User: The target is a DUF433 domain-containing protein from Chloroflexota: MIEKATRMSEVTVLSIDTIVSDPKIRSGRPIIAGTTLMVQDVAAHHIYRKYTPEELAAQLQLSLAQVFAALAYYYDHKDEIDAQIEENDRLIREAKEKGFGQRHPPVLR

The starting nanobody, numbered sequentially, is: QVQLVESGGGLVQAGGSLRLSCAASRRTSSFFDLAWFRQAPGKEREFVAKIESLGGSTTYGDSVKGRFTISRDKGKNTVYLQMDSLKPEDTAVYYCAARYVYYYGTDAENFGYWGQGTQVTVSS

Reply: All structures and effects on binding here are computational predictions, not measurements.

User: Would adopting L54I+G55L+Y102N+Y113F improve on the starting design?

Reply: Yes, it is a predicted improvement and becomes the reference. In a shifted pose, Ile54 and Leu55 in CDR2 reach target Gln59. In CDR3, Asn102 keeps target Tyr48 and Ile85 but leaves Asp89, while Phe113 trades target Ile92 for Asn88 and Leu91. Binder Arg27 gains a salt bridge to target Asp41. No substitution can be credited individually.

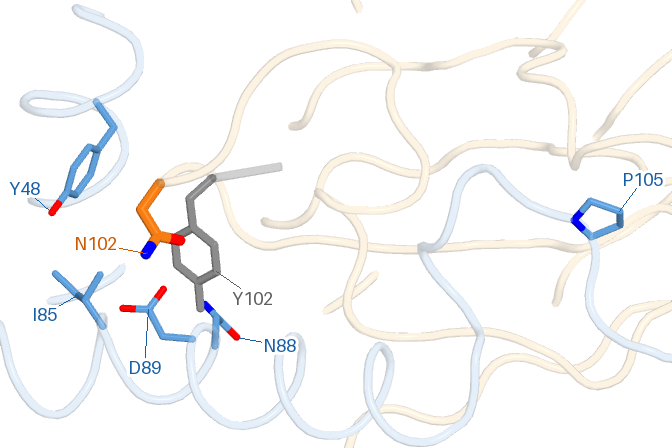
Y102N near target Tyr48, Ile85 and Asp89, with the old side chain gray, the new one orange and target residues blue. Throughout, dashed lines are the polar contacts of just the one model drawn; only those that persist from model to model count as bonds in the text.

User: Where does D33W stand relative to the reference?

Reply: Far behind in predicted binding, with no reliable pose. Asp33 in CDR1 forms a salt bridge with target Arg49, and a bulky, neutral tryptophan probably cannot replace that charge pairing.

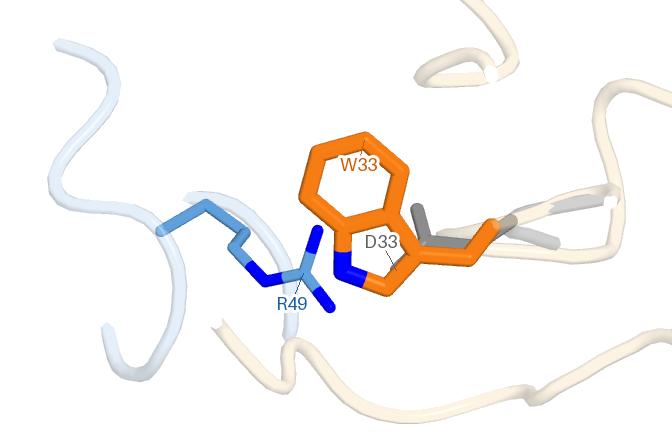
D33W overlaid on the earlier pose, beside target Arg49.

User: How does F32Y stack up?

Reply: Roughly level in the predictions, so it is not kept. Phe32 in CDR1 has no stable contact, and tyrosine only grazes target Asn88. As the pose shifts, binder Phe113 exchanges target Leu91 for Ile92.

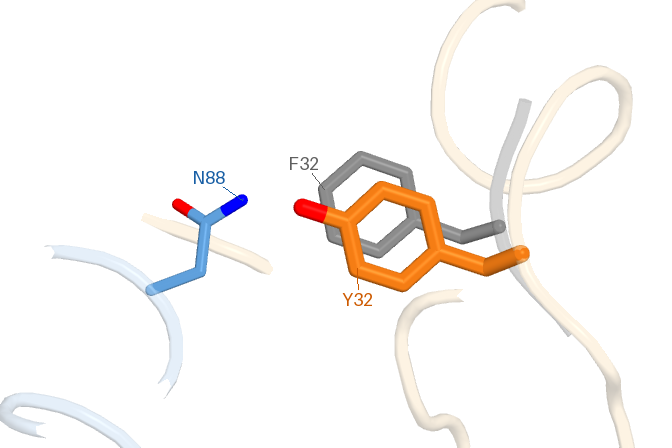
F32Y beside target Asn88.

User: Is binding gained or reduced with F32Y+L55G+F113H?

Reply: Gained, by prediction, making this the reference. The pose moves, and Tyr32 now packs against and hydrogen-bonds to target Asn88. His113 replaces phenylalanine's packing with hydrogen bonds to target Asp89 and the Asn88 backbone, while Gly55 gives up most of leucine's contact. Polar groups seem to suit this patch, though F32Y alone brings no gain.

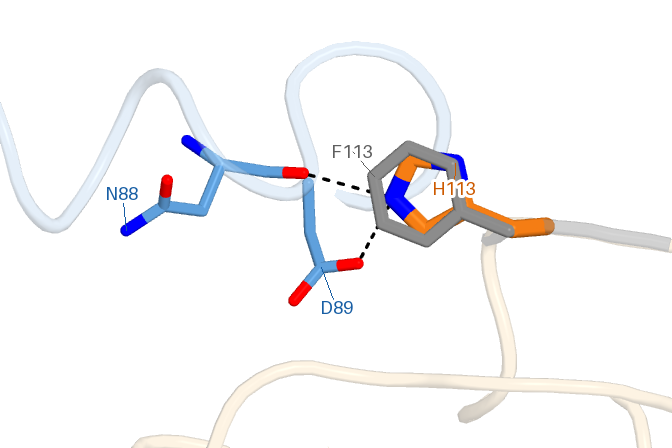
F113H near target Asn88 and Asp89, with the old binder overlaid on the new pose.

User: Is Y32T+E52Q+E109L likely to harm binding?

Reply: Yes, likely very harmful, and no dependable pose emerges. It removes the ring at target Asn88, neutralizes CDR2 Glu52, which pairs with target Arg49, and replaces CDR3 Glu109, which rests on target Gly101. Any of these could contribute.

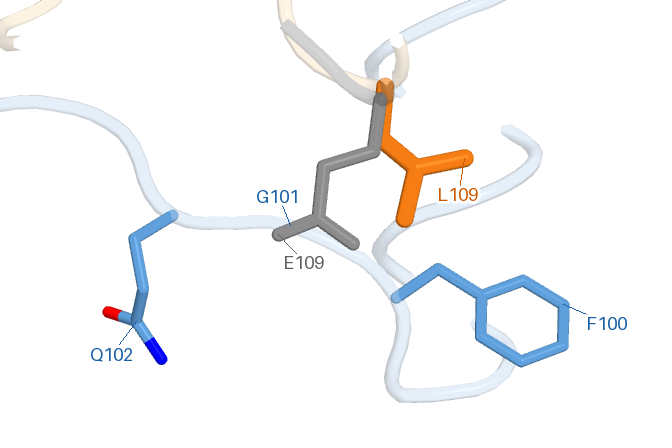
E109L overlaid on the earlier pose, near target Phe100, Gly101 and Gln102.

User: What consequence does N102W have?

Reply: Predicted binding becomes much weaker, and the pose is uncertain. Asn102 sits against target Tyr48 and Ile85. Tryptophan may be too large there, although the starting pose accommodates tyrosine.

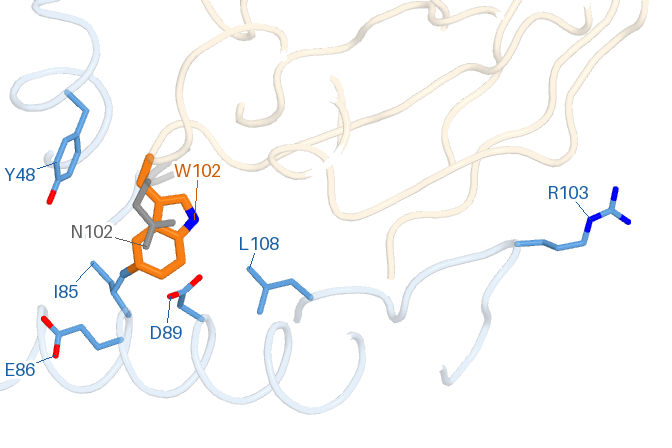
N102W near target Tyr48, Ile85 and Glu86.

User: Would switching to I54L be an improvement?

Reply: Yes, a predicted improvement, and it is carried forward as the reference. The restored leucine keeps isoleucine's packing on target His45 and Tyr51 but loses Gln59. The contacts don't explain the gain; leucine's different branching may fit better.

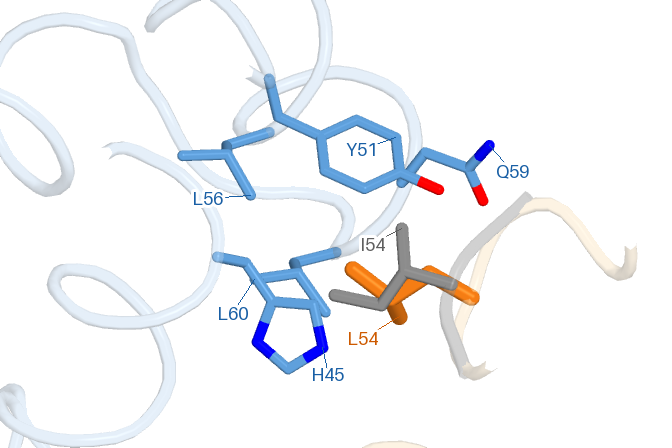
I54L near target His45, Tyr51 and Gln59.

User: Where does R27Y+Y32T+N102I+N110M stand?

Reply: Far behind the reference in the predictions, with a shifted pose. In CDR1, Tyr27 loses arginine's salt bridge to target Asp41 and hydrogen bonds to Gln40 and Asn88, and Thr32 also loses Asn88. In CDR3, Ile102 and Met110 give up hydrogen bonds to target Glu86 and Lys96, respectively. These polar losses plausibly add up.

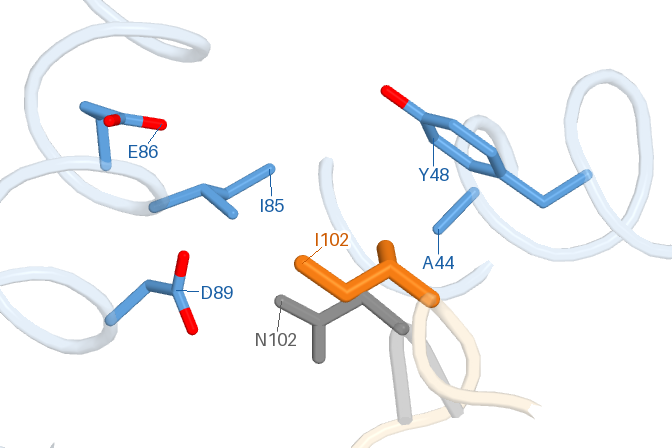
N102I near target Tyr48, Ile85 and Glu86.

User: How does F31H+N110Y+H113R compare?

Reply: Its predicted binding falls far behind, and the pose changes. His31 in CDR1 hydrogen-bonds to target Asp41 but loses phenylalanine's packing on Leu37 and Leu60, which probably prefer a hydrophobic partner. Tyr110 loses the bond to target Lys96, and Arg113 those to Asn88 and Asp89, so the cause is not isolated.

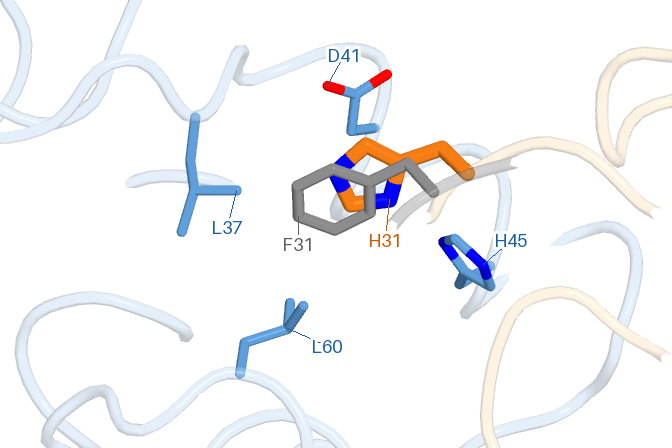
F31H among target Leu37, Asp41, His45 and Leu60.

User: Is binding gained or reduced with Y32M+E52D+L54D+Y100K?

Reply: Sharply reduced, by prediction, with no credible pose. Tyr100 in CDR3 ordinarily hydrogen-bonds to target Asp41 and the Gln40 backbone while packing on Ala44, Ile85 and Asn88, a role lysine seems unlikely to fill. The design also removes the Tyr32 ring, shortens the acid facing target Arg49 and puts charge at hydrophobic position 54.

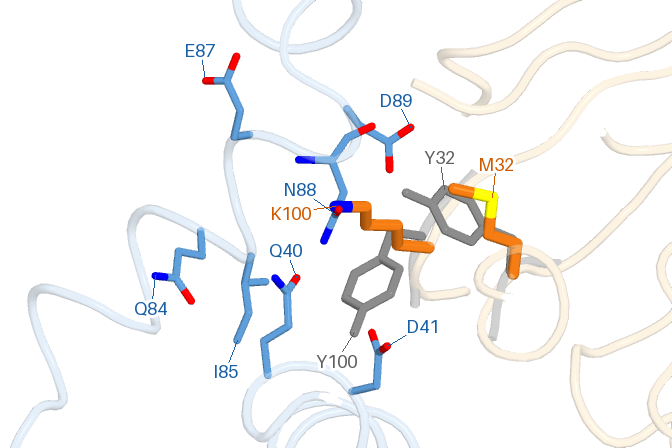
Y100K and Y32M overlaid on the earlier pose, near target Gln40, Asp41, Ile85 and Asn88.

User: Is Y32S+E52M+Y103N likely to be harmful?

Reply: Yes, likely severely so, and the pose is unresolved. Serine is much shorter than Tyr32, which reaches target Asn88, and Met52 cannot form a salt bridge with target Arg49. Asn103 in CDR3 lacks the ring that packs on target Asp89 and Ile92.

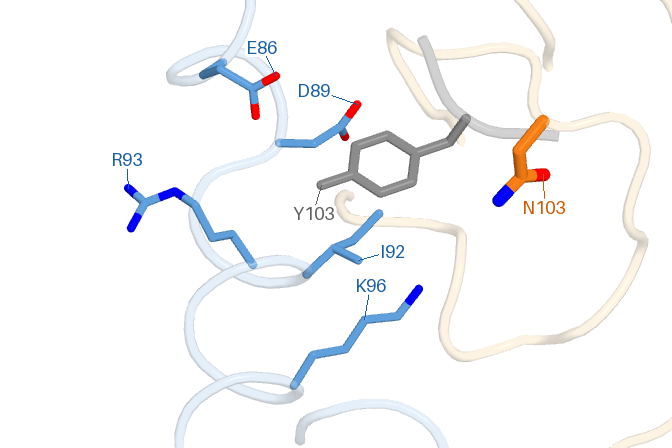
Y103N overlaid on the earlier pose, near target Asp89 and Ile92.

User: What does S53D+V101L+Y103W+A108Y do to binding?

Reply: It is predicted to become far weaker, without a trustworthy pose. Ser53 in CDR2 hydrogen-bonds to target His45, while Val101 and Tyr103 in CDR3 bond through their backbones to target Arg49. Larger residues may crowd this region. Binder Ala108 has no lasting contact to lose.

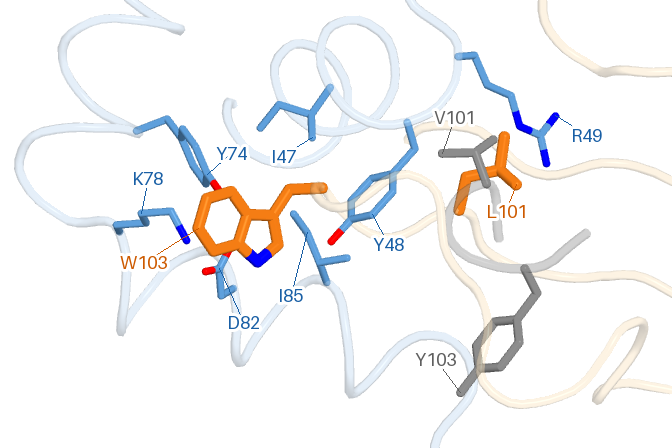
Y103W and V101L overlaid on the earlier pose, near target Tyr48, Arg49 and Ile85.

User: Would adopting Y104E improve the design?

Reply: No, it is a lateral change in the predictions, so the reference stays. Tyr104 in CDR3 packs on target Arg49 and hydrogen-bonds to the Tyr48 backbone, whereas glutamate only brushes Tyr48. Those contacts appear dispensable.

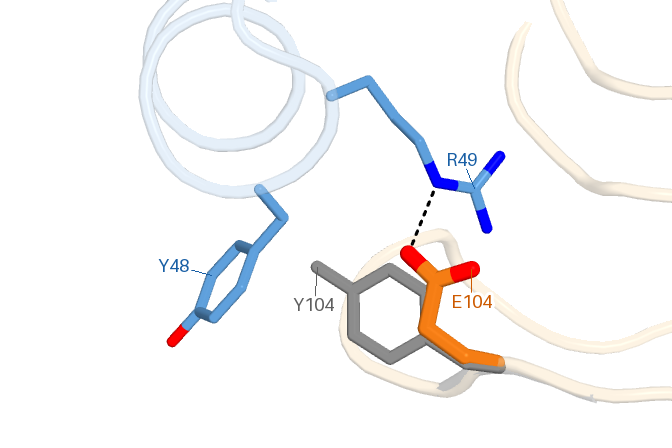
Y104E beside target Tyr48 and Arg49.

User: Where does R27V+S53D+Y104H+E109V stand?

Reply: Far behind in modelled binding. Val27 loses arginine's contacts, including target Asp41, and Asp53 loses target His45. His104 keeps the bond to the target's Tyr48 backbone, and position 109 remains marginal. The pose shifts and binder Tyr32 leaves target Asn88, suggesting that the disruption spreads.

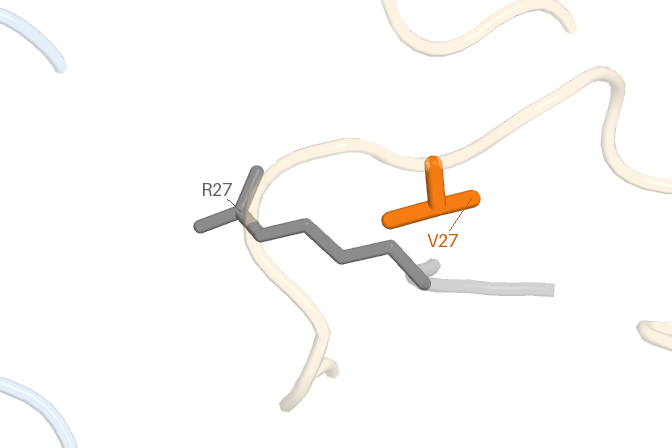
R27V with the old binder overlaid on the new pose and no target residue close enough to draw.

User: How does R99Q+N102Q+Y104L+H113Y stack up?

Reply: Behind the reference, by prediction. Gln99 in CDR3 removes a like charge near target Arg49, which might help. However, Gln102 trades a bond to target Glu86 for the Ile85 backbone, Leu104 loses its bond to target Tyr48, and Tyr113 loses target Asp89. Binder Tyr32 also parts from target Asn88.

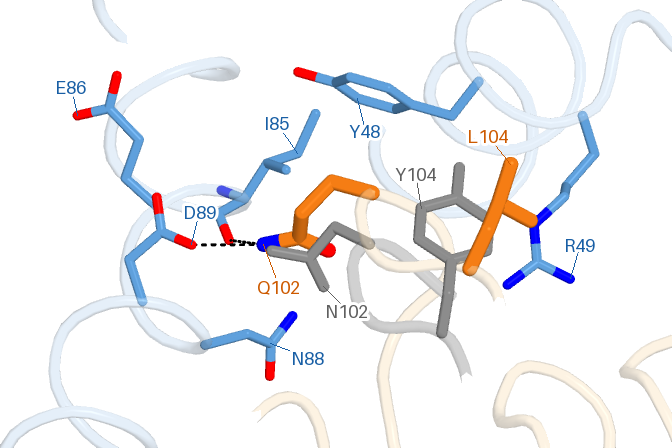
N102Q and Y104L near target Tyr48, Arg49, Ile85 and Glu86.

User: Is binding gained or reduced with R27T+Y32L+V101M+Y104Q?

Reply: Greatly reduced in the predictions. Met101 preserves valine's contacts with target Ala44, His45 and Arg49, and Gln104 keeps the bond to the target's Tyr48 backbone. Thr27 and Leu32 lose steady contact altogether, making the CDR1 substitutions the likelier cause.

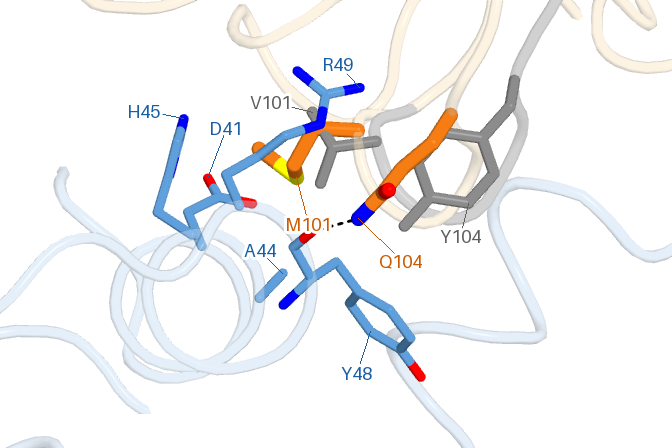
V101M and Y104Q near target Ala44, His45, Tyr48 and Arg49.

User: Which design is best overall?

Reply: The reference established by I54L, which carries F32Y+Y102N+Y113H relative to the start. It has far better predicted binding and a confidently modelled interface.

Its sequence is: QVQLVESGGGLVQAGGSLRLSCAASRRTSSFYDLAWFRQAPGKEREFVAKIESLGGSTTYGDSVKGRFTISRDKGKNTVYLQMDSLKPEDTAVYYCAARYVNYYGTDAENFGHWGQGTQVTVSS

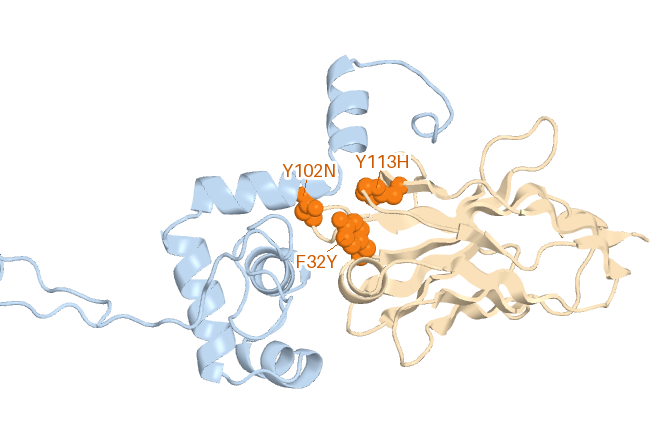
The final complex, with the target pale blue, the binder pale orange and side chains differing from the start as orange spheres.

User: What does this target want from a binder?

Reply: The predictions favor acidic Asp33 and Glu52 against target Arg49, and basic Arg27 against target Asp41. They favor hydrophobic Phe31, Leu54 and Val101 around target His45, with Ser53 hydrogen-bonding to it, and tyrosines at 100 and 103 packing toward target Ile85 and Ile92. Target Glu86, Asn88 and Asp89 appear to suit the hydrogen-bonding side chains of binder Asn102, Tyr32 and His113. Binder position 104 tolerates glutamate.

The predictions argue against tryptophan at 33 or 102, and prefer leucine to isoleucine at 54. Replacing Arg27, Tyr32 or Glu52 also looks risky, though that evidence comes from combined substitutions.